Target, the flagellar protein FliT: MNVDHHLARELAHIRVMIAQLEHLVREDDARWTSLVTTPDYWRARINEILATGLPPALEPPIRALLARLDTIRASRS

Starting binder, a 93-residue minibinder: SNVEKLSPAYQEMFSKFQELAAEPEVTEEMVQKLAEEFNQLIRDRPDLLGDFPLFNEEIAKLLATLPPGSEQKHSIEEILFKATVEFLKVAKQ

Modelled complex:
Amino acid sequence: MNVDHHLARELAHIRVMIAQLEHLVREDDARWTSLVTTPDYWRARINEILATGLPPALEPPIRALLARLDTIRASRS
Amino acid sequence: SNVEKLSPAYQEMFSKFQELAAEPEVTEEMVQKLAEEFNQLIRDRPDLLGDFPLFNEEIAKLLATLPPGSEQKHSIEEILFKATVEFLKVAKQ
Repeated sequence: MNVDHHLARELAHIRVMIAQLEHLVREDDARWTSLVTTPDYWRARINEILATGLPPALEPPIRALLARLDTIRASRS
Repeated sequence: SNVEKLSPAYQEMFSKFQELAAEPEVTEEMVQKLAEEFNQLIRDRPDLLGDFPLFNEEIAKLLATLPPGSEQKHSIEEILFKATVEFLKVAKQ
């Protein structure tokens, strides 16, 4: 369905951005320099997707992304 | 809105982000051009890096007006991430 293609594209974008954030955090102590380099920004983006309803097949990938964001947040404390 | 508190160069840059946000069809060329223009501002005007936090606050408001999943939102997020990387490189020098 076209809706599934749009959702898949959005998740792919978020996954790429989280991967870039993981790399940035390991190279620099990027505690706060920009909106898009905070884990909470990306968690909010994922919550927007969840608010629109999520096919069950996408729950495991979403939980994996949330876990990666939690790891980034913990590494900054 | 606190755009008026930014330097003229960052006010002009904010206007370009507004133009991209209003673009009905975003191309990769448009995204790359704006990304390079912003990175060049950061490199050329290290004296203005104090504007970066306020600029990010104003961009957050602009991003909030864009639909989730829109190409405009994705593009601005990508450009801003690249600019943050450039900012960090310049700020360390």

The site on FliT combines helical residues, including Glu10, His13, Met17, Tyr41, Trp42 and Arg45, with a loop running from Leu24 to Thr37. The binder lays helix 4 across this surface, while helix 3 meets the loop at Trp32, Ser34 and Leu35. All structures here are computed, and each change in binding is a model's assessment of the interface, not a measurement. Every round is compared with the baseline, the best design so far.

## Round 1: K73Y and E77K

The predicted outcome for K73Y with E77K is a large loss. In the baseline, the binder's Lys73 lies against the target's like-charged Arg45. Glu77 forms a salt bridge with that arginine, hydrogen bonds to His13 and Tyr41, and packs against Val36, Tyr41 and Trp42. The variant cannot be placed reliably. Reversing the charge beside Arg45 is a plausible cause, though the substitutions are not separated.

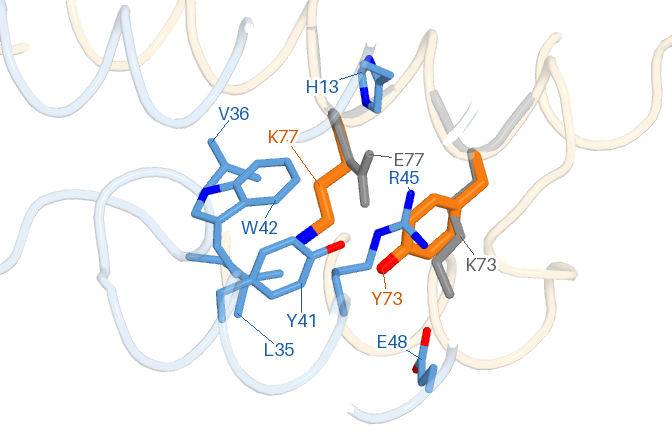
E77K and K73Y, laid onto the baseline pose near His13, Tyr41 and Arg45, with old side chains gray, new ones orange and target residues blue. Only one of the repeated predictions is pictured each time, with dashes for its possible hydrogen bonds; some don't hold up in repeat predictions, and the text doesn't count them.

## Round 2: A60F

The predicted binding outlook for A60F is negative. Ala60 on binder helix 3 touches the target's Leu35. Phenylalanine also reaches Ser34 and Val36, but the binder's Leu88 loses the target's Leu24. The ring may shift the fit at the expense of packing elsewhere.

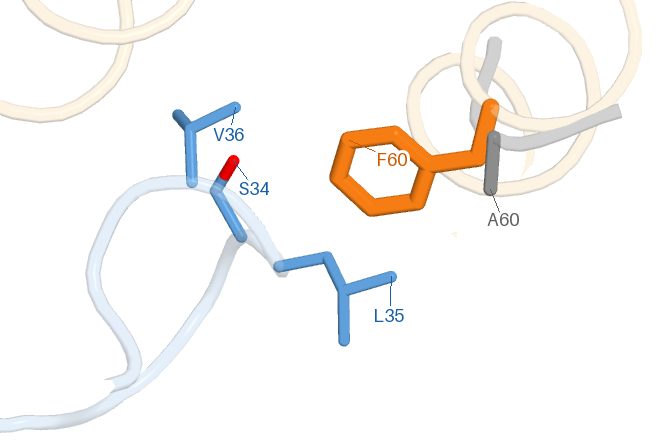
A60F beside the target's Ser34, Leu35 and Val36.

## Round 3: N56G

With N56G, the binder is expected to be on par with the baseline. Asn56 on helix 3 rests against the target's Ser34, whereas glycine makes no lasting contact. Ser34 trades the binder's Thr84 for Leu80 as a packing partner, and Leu88 leaves the target's Leu24. The asparagine appears dispensable.

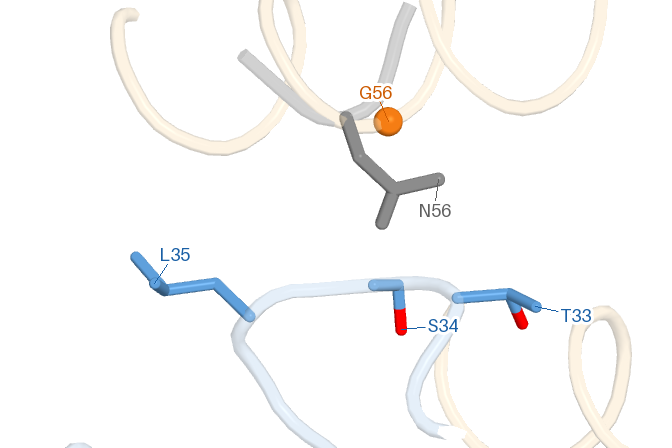
N56G near the target's Thr33, Ser34 and Leu35.

## Round 4: E77R

Applied alone, E77R is predicted to be highly detrimental to binding. It replaces the helix 4 carboxylate that links the target's His13, Tyr41 and Arg45 with a longer, positive side chain, and no dependable pose emerges. Losing those bonds, perhaps compounded by repulsion from Arg45, is the likely reason.

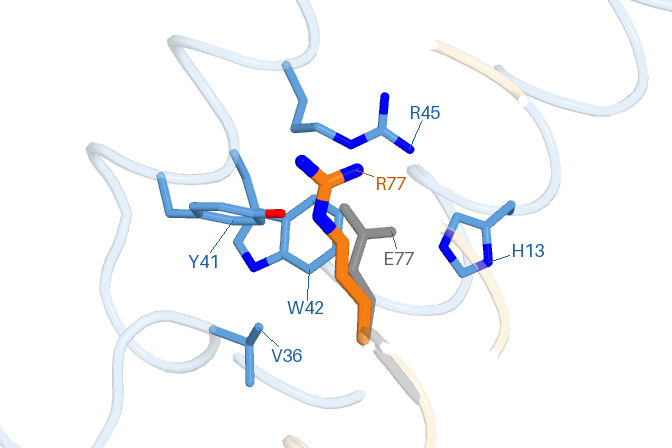
E77R laid onto the baseline pose, among the target's His13, Tyr41, Trp42 and Arg45.

## Round 5: E78F and F81W

Together, E78F and F81W seem to hurt modelled binding badly. On helix 4, Glu78 packs against the target's His13, while its replacement only grazes Met17. Trp81 keeps all of Phe81's partners (Met17, Gln20, Leu21, Leu24, Val36 and Thr37) and adds a hydrogen bond to Gln20.

Elsewhere, the binder's Pro68 gains the target's Glu48, but Lys73 leaves Arg45 and Lys92 loses its salt bridge to Asp28. The added bulk may displace the helix, though neither substitution can be singled out.

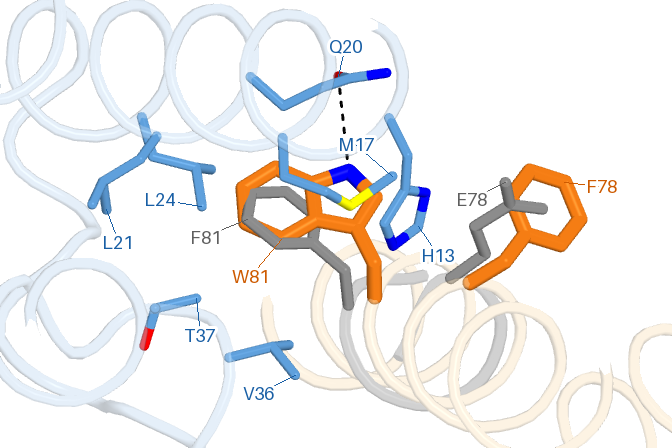
F81W and E78F with the target's His13, Met17, Gln20 and Leu24.

## Round 6: G69K and E77W

The G69K and E77W variant is predicted to bind far worse than the baseline. Gly69, in the loop before helix 4, makes a backbone hydrogen bond to the target's Glu10, and Glu77 supplies a charge that tryptophan lacks. The variant's placement is too uncertain to show new contacts or to divide the blame.

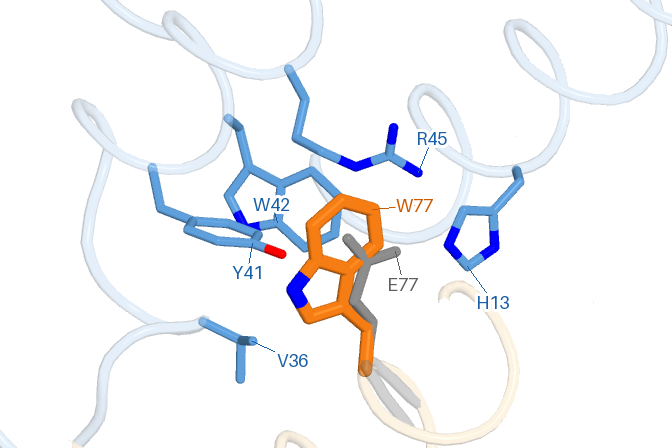
E77W laid onto the baseline pose beside the target's His13, Trp42 and Arg45.

## Round 7: E77I

For E77I, the computed result is a large loss, again without a trustworthy pose. Isoleucine might suit the target's Val36 and Trp42, but it cannot bond with His13, Tyr41 or Arg45. Since it is uncharged, repulsion alone cannot explain this position's sensitivity.

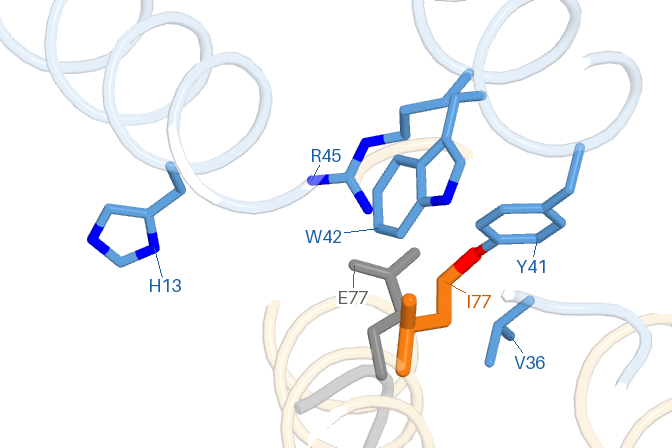
E77I among the target's His13, Val36, Trp42 and Arg45.

## Round 8: A22S

The outlook for A22S is likely neutral for predicted binding. This position on binder helix 1 has no stable contact with FliT as either alanine or serine, which probably explains the tolerance.

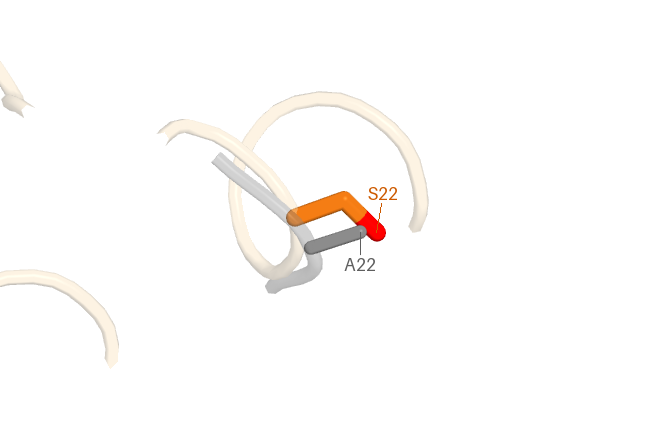
A22S, with no target residue close enough to draw.

## Round 9: E77A

E77A is expected to make a much poorer binder than the baseline. Alanine only brushes the target's Val36, Trp42 and Arg45, and Glu77's hydrogen bonds and salt bridge vanish. The distant bridge from binder Lys92 to target Asp28 goes too. So small a residue is unlikely to crowd the site, which points to the missing glutamate interactions as the cause.

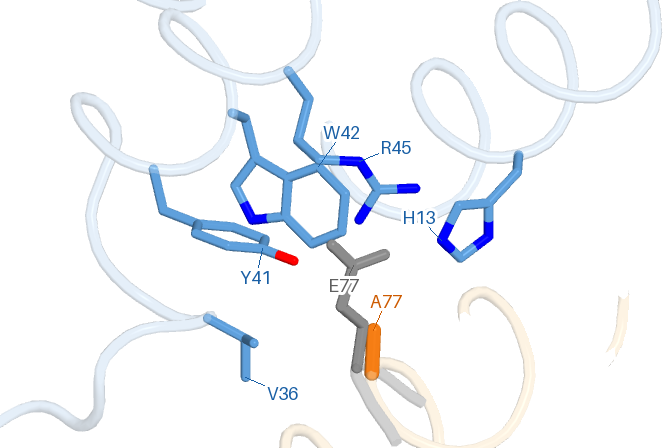
E77A facing the target's Val36, Trp42 and Arg45.

## Round 10: E77W and F87H

In combination, E77W and F87H are predicted to be very damaging. Phe87 on helix 4 has no consistent target contact in the baseline, and the variant yields no reliable arrangement. Removing Glu77 could account for the result, leaving the effect of His87 unknown.

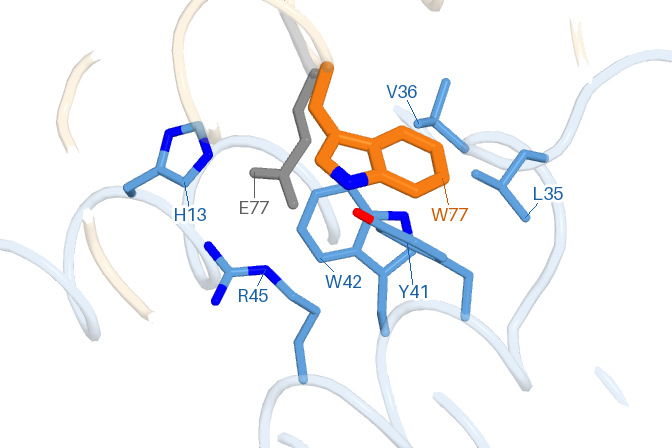
E77W laid onto the baseline pose near the target's Leu35, Tyr41 and Arg45.

## Round 11: F81M

F81M seems not to matter for predicted binding. Methionine retains the target's Met17, Gln20 and Val36 while giving up Leu21, Leu24 and Thr37. A flexible hydrophobic side chain apparently covers this largely nonpolar patch well enough.

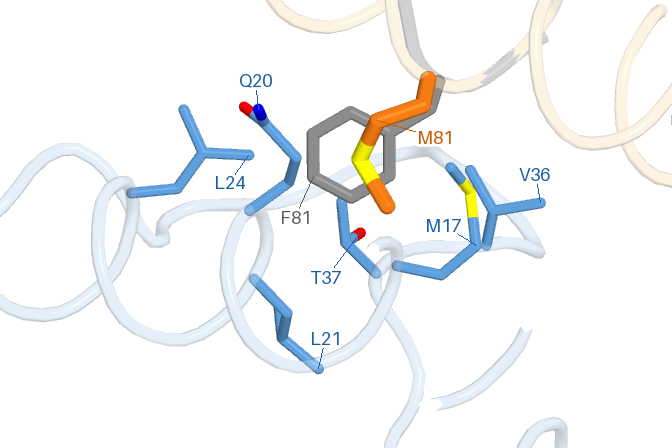
F81M against the target's Met17, Gln20, Leu24 and Val36.

## Round 12: P68K

The P68K variant is modelled to bind as well as the baseline. Pro68, in a binder loop, skims the target's Glu10, Arg45 and Glu48. Lysine packs against Glu48 without a salt bridge, while the binder's Lys73 stops packing on Arg45. These small changes may offset each other.

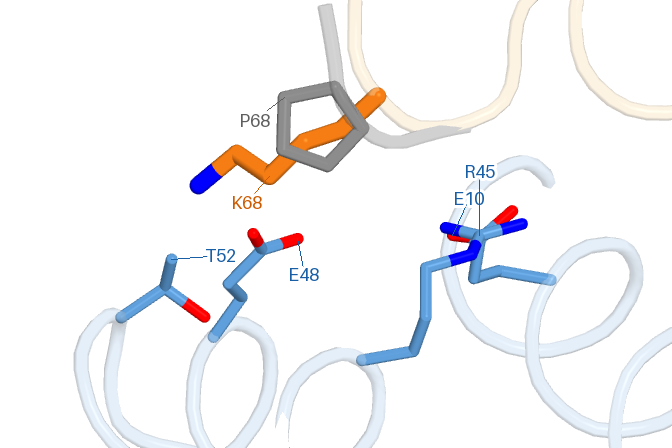
P68K near the target's Glu10, Arg45 and Glu48.

## Round 13: E71Q and E77T

Against the baseline, E71Q with E77T gives a large predicted loss. On helix 4, Gln71 loses Glu71's faint contact with the target's Arg9. Thr77 still packs against Val36 and Trp42 but makes none of the glutamate's polar bonds, and the binder's Lys73 moves off Arg45. The pair is not separated, but a short hydroxyl side chain looks like a poor stand-in for the carboxylate.

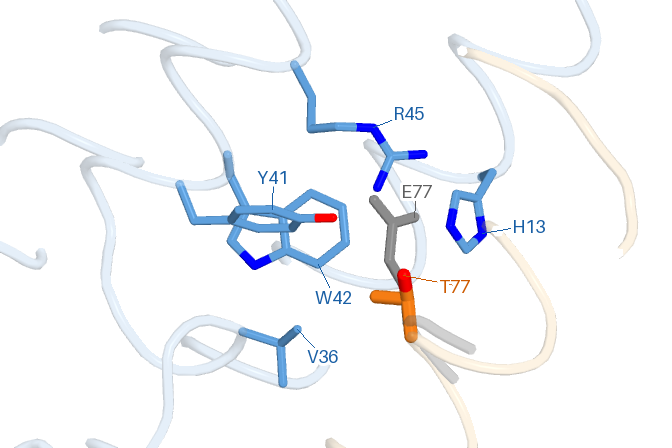
E77T with the target's His13, Val36, Trp42 and Arg45.

## Round 14: N56L and E77K

The computed outlook for N56L with E77K is strongly negative. Asn56's contact with the target's Ser34 looked expendable in round 3, whereas Lys77 again replaces the charge partner of Arg45. Lys77 is the likelier cause, but with no credible pose the leucine cannot be assessed.

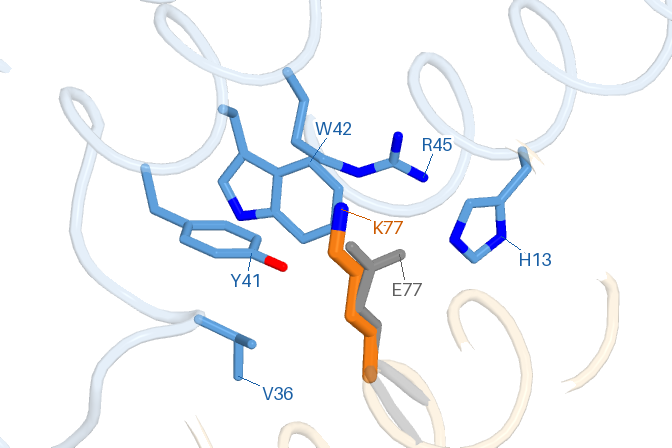
E77K laid onto the baseline pose by the target's His13, Tyr41 and Arg45.

## Round 15: F52Y and L80F

F52Y with L80F is expected to give a poorer binder than the baseline. On helix 3, Tyr52 loses Phe52's slight contact with the target's Ser34. On helix 4, Phe80 keeps Leu80's partner Val36 and adds Ser34, but the binder's Glu77 no longer packs on Val36. The ring may disturb that neighbor, although the tyrosine could also contribute.

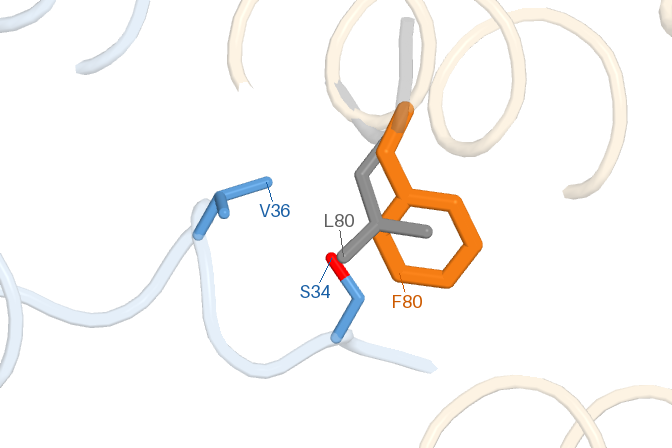
L80F beside the target's Ser34 and Val36.

## Round 16: L80M

In this binder, L80M is predicted to be neutral. Methionine makes lighter contact with the target's Val36 than leucine does, and the binder's Leu88 loses Leu24. Close packing at position 80 appears unnecessary. The starting design remains the baseline.

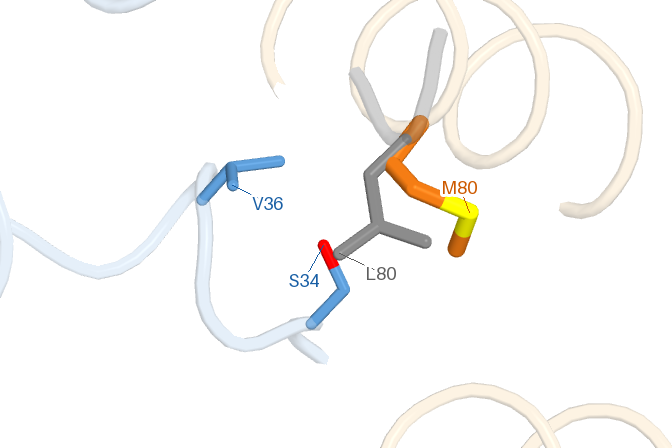
L80M near the target's Ser34 and Val36.

## Round 17: L49P and H74R

L49P with H74R seems to help modelled binding. Position 49 on helix 3 has no regular target contact before or after. On helix 4, His74 packs against the target's Glu10 and His13. Arg74 keeps His13, forms a salt bridge with Glu10 and lies against Arg9, despite their like charges. The binder's Lys73 also loses its close charge opposition with Arg45.

The new salt bridge plausibly drives the gain, though an indirect effect of the proline is possible. Both substitutions enter the baseline.

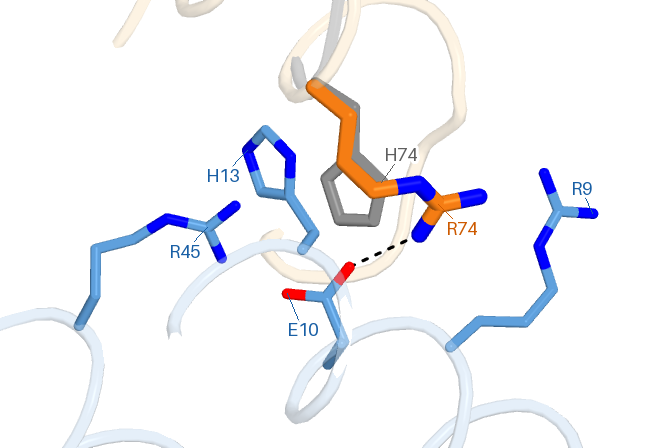
H74R with the target's Arg9, Glu10, His13 and Arg45.

## Round 18: L88R

The L88R variant is predicted to bind better than the updated baseline. Leu88, late in helix 4, packs against the target's Leu24 and Trp32. Arginine keeps both, adds Glu27, and hydrogen bonds to the backbone of Val25 and Trp32. Its long stem probably replaces leucine's packing while its tip engages exposed loop carbonyls.

The binder's Lys92 also gains a salt bridge to Glu27 and contact with Trp32, and Gly69 regains its backbone bond to Glu10. L88R is kept.

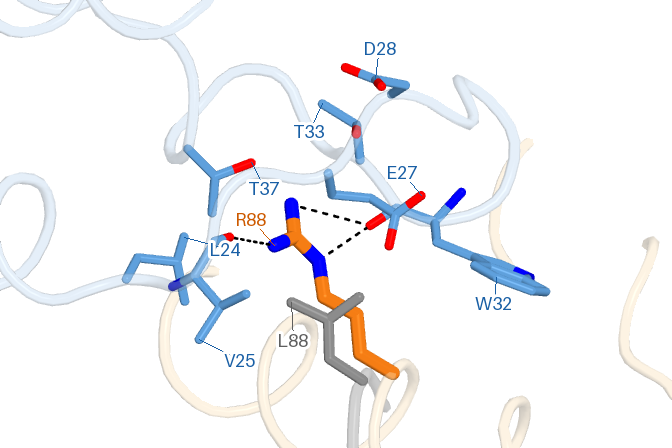
L88R beside the target's Leu24, Val25, Glu27 and Trp32.

## What FliT wants from a binder

The best design carries L49P, H74R and L88R, and is predicted to bind far better than the start.

Final sequence: SNVEKLSPAYQEMFSKFQELAAEPEVTEEMVQKLAEEFNQLIRDRPDLPGDFPLFNEEIAKLLATLPPGSEQKRSIEEILFKATVEFRKVAKQ

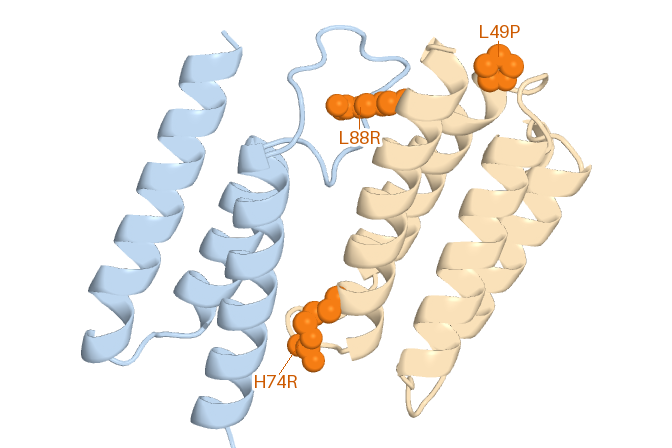
The final complex, with FliT pale blue, the binder pale orange and the substituted side chains as orange spheres.

The predictions favor an interface carried by binder helix 4, with glutamate at position 77 bonding to the target's His13, Tyr41 and Arg45. Every variant lacking it fares far worse, whether the replacement is positive, hydrophobic, polar or small. Binder position 81 suits phenylalanine or methionine over the patch around Met17, and position 80 accepts leucine or methionine.

On either side, the predictions favor long, basic side chains: Arg88 for packing and backbone hydrogen bonds in the target's loop, and Arg74 opposite Glu10, though the latter was tested only with Pro49. Binder positions 22, 56 and 68 tolerate the substitutions tried.

Besides replacing Glu77, the predictions disfavor phenylalanine at position 60 and, less certainly because they came in pairs, larger aromatic side chains at 78, 80 and 81. Extra local contacts do not by themselves improve predicted binding.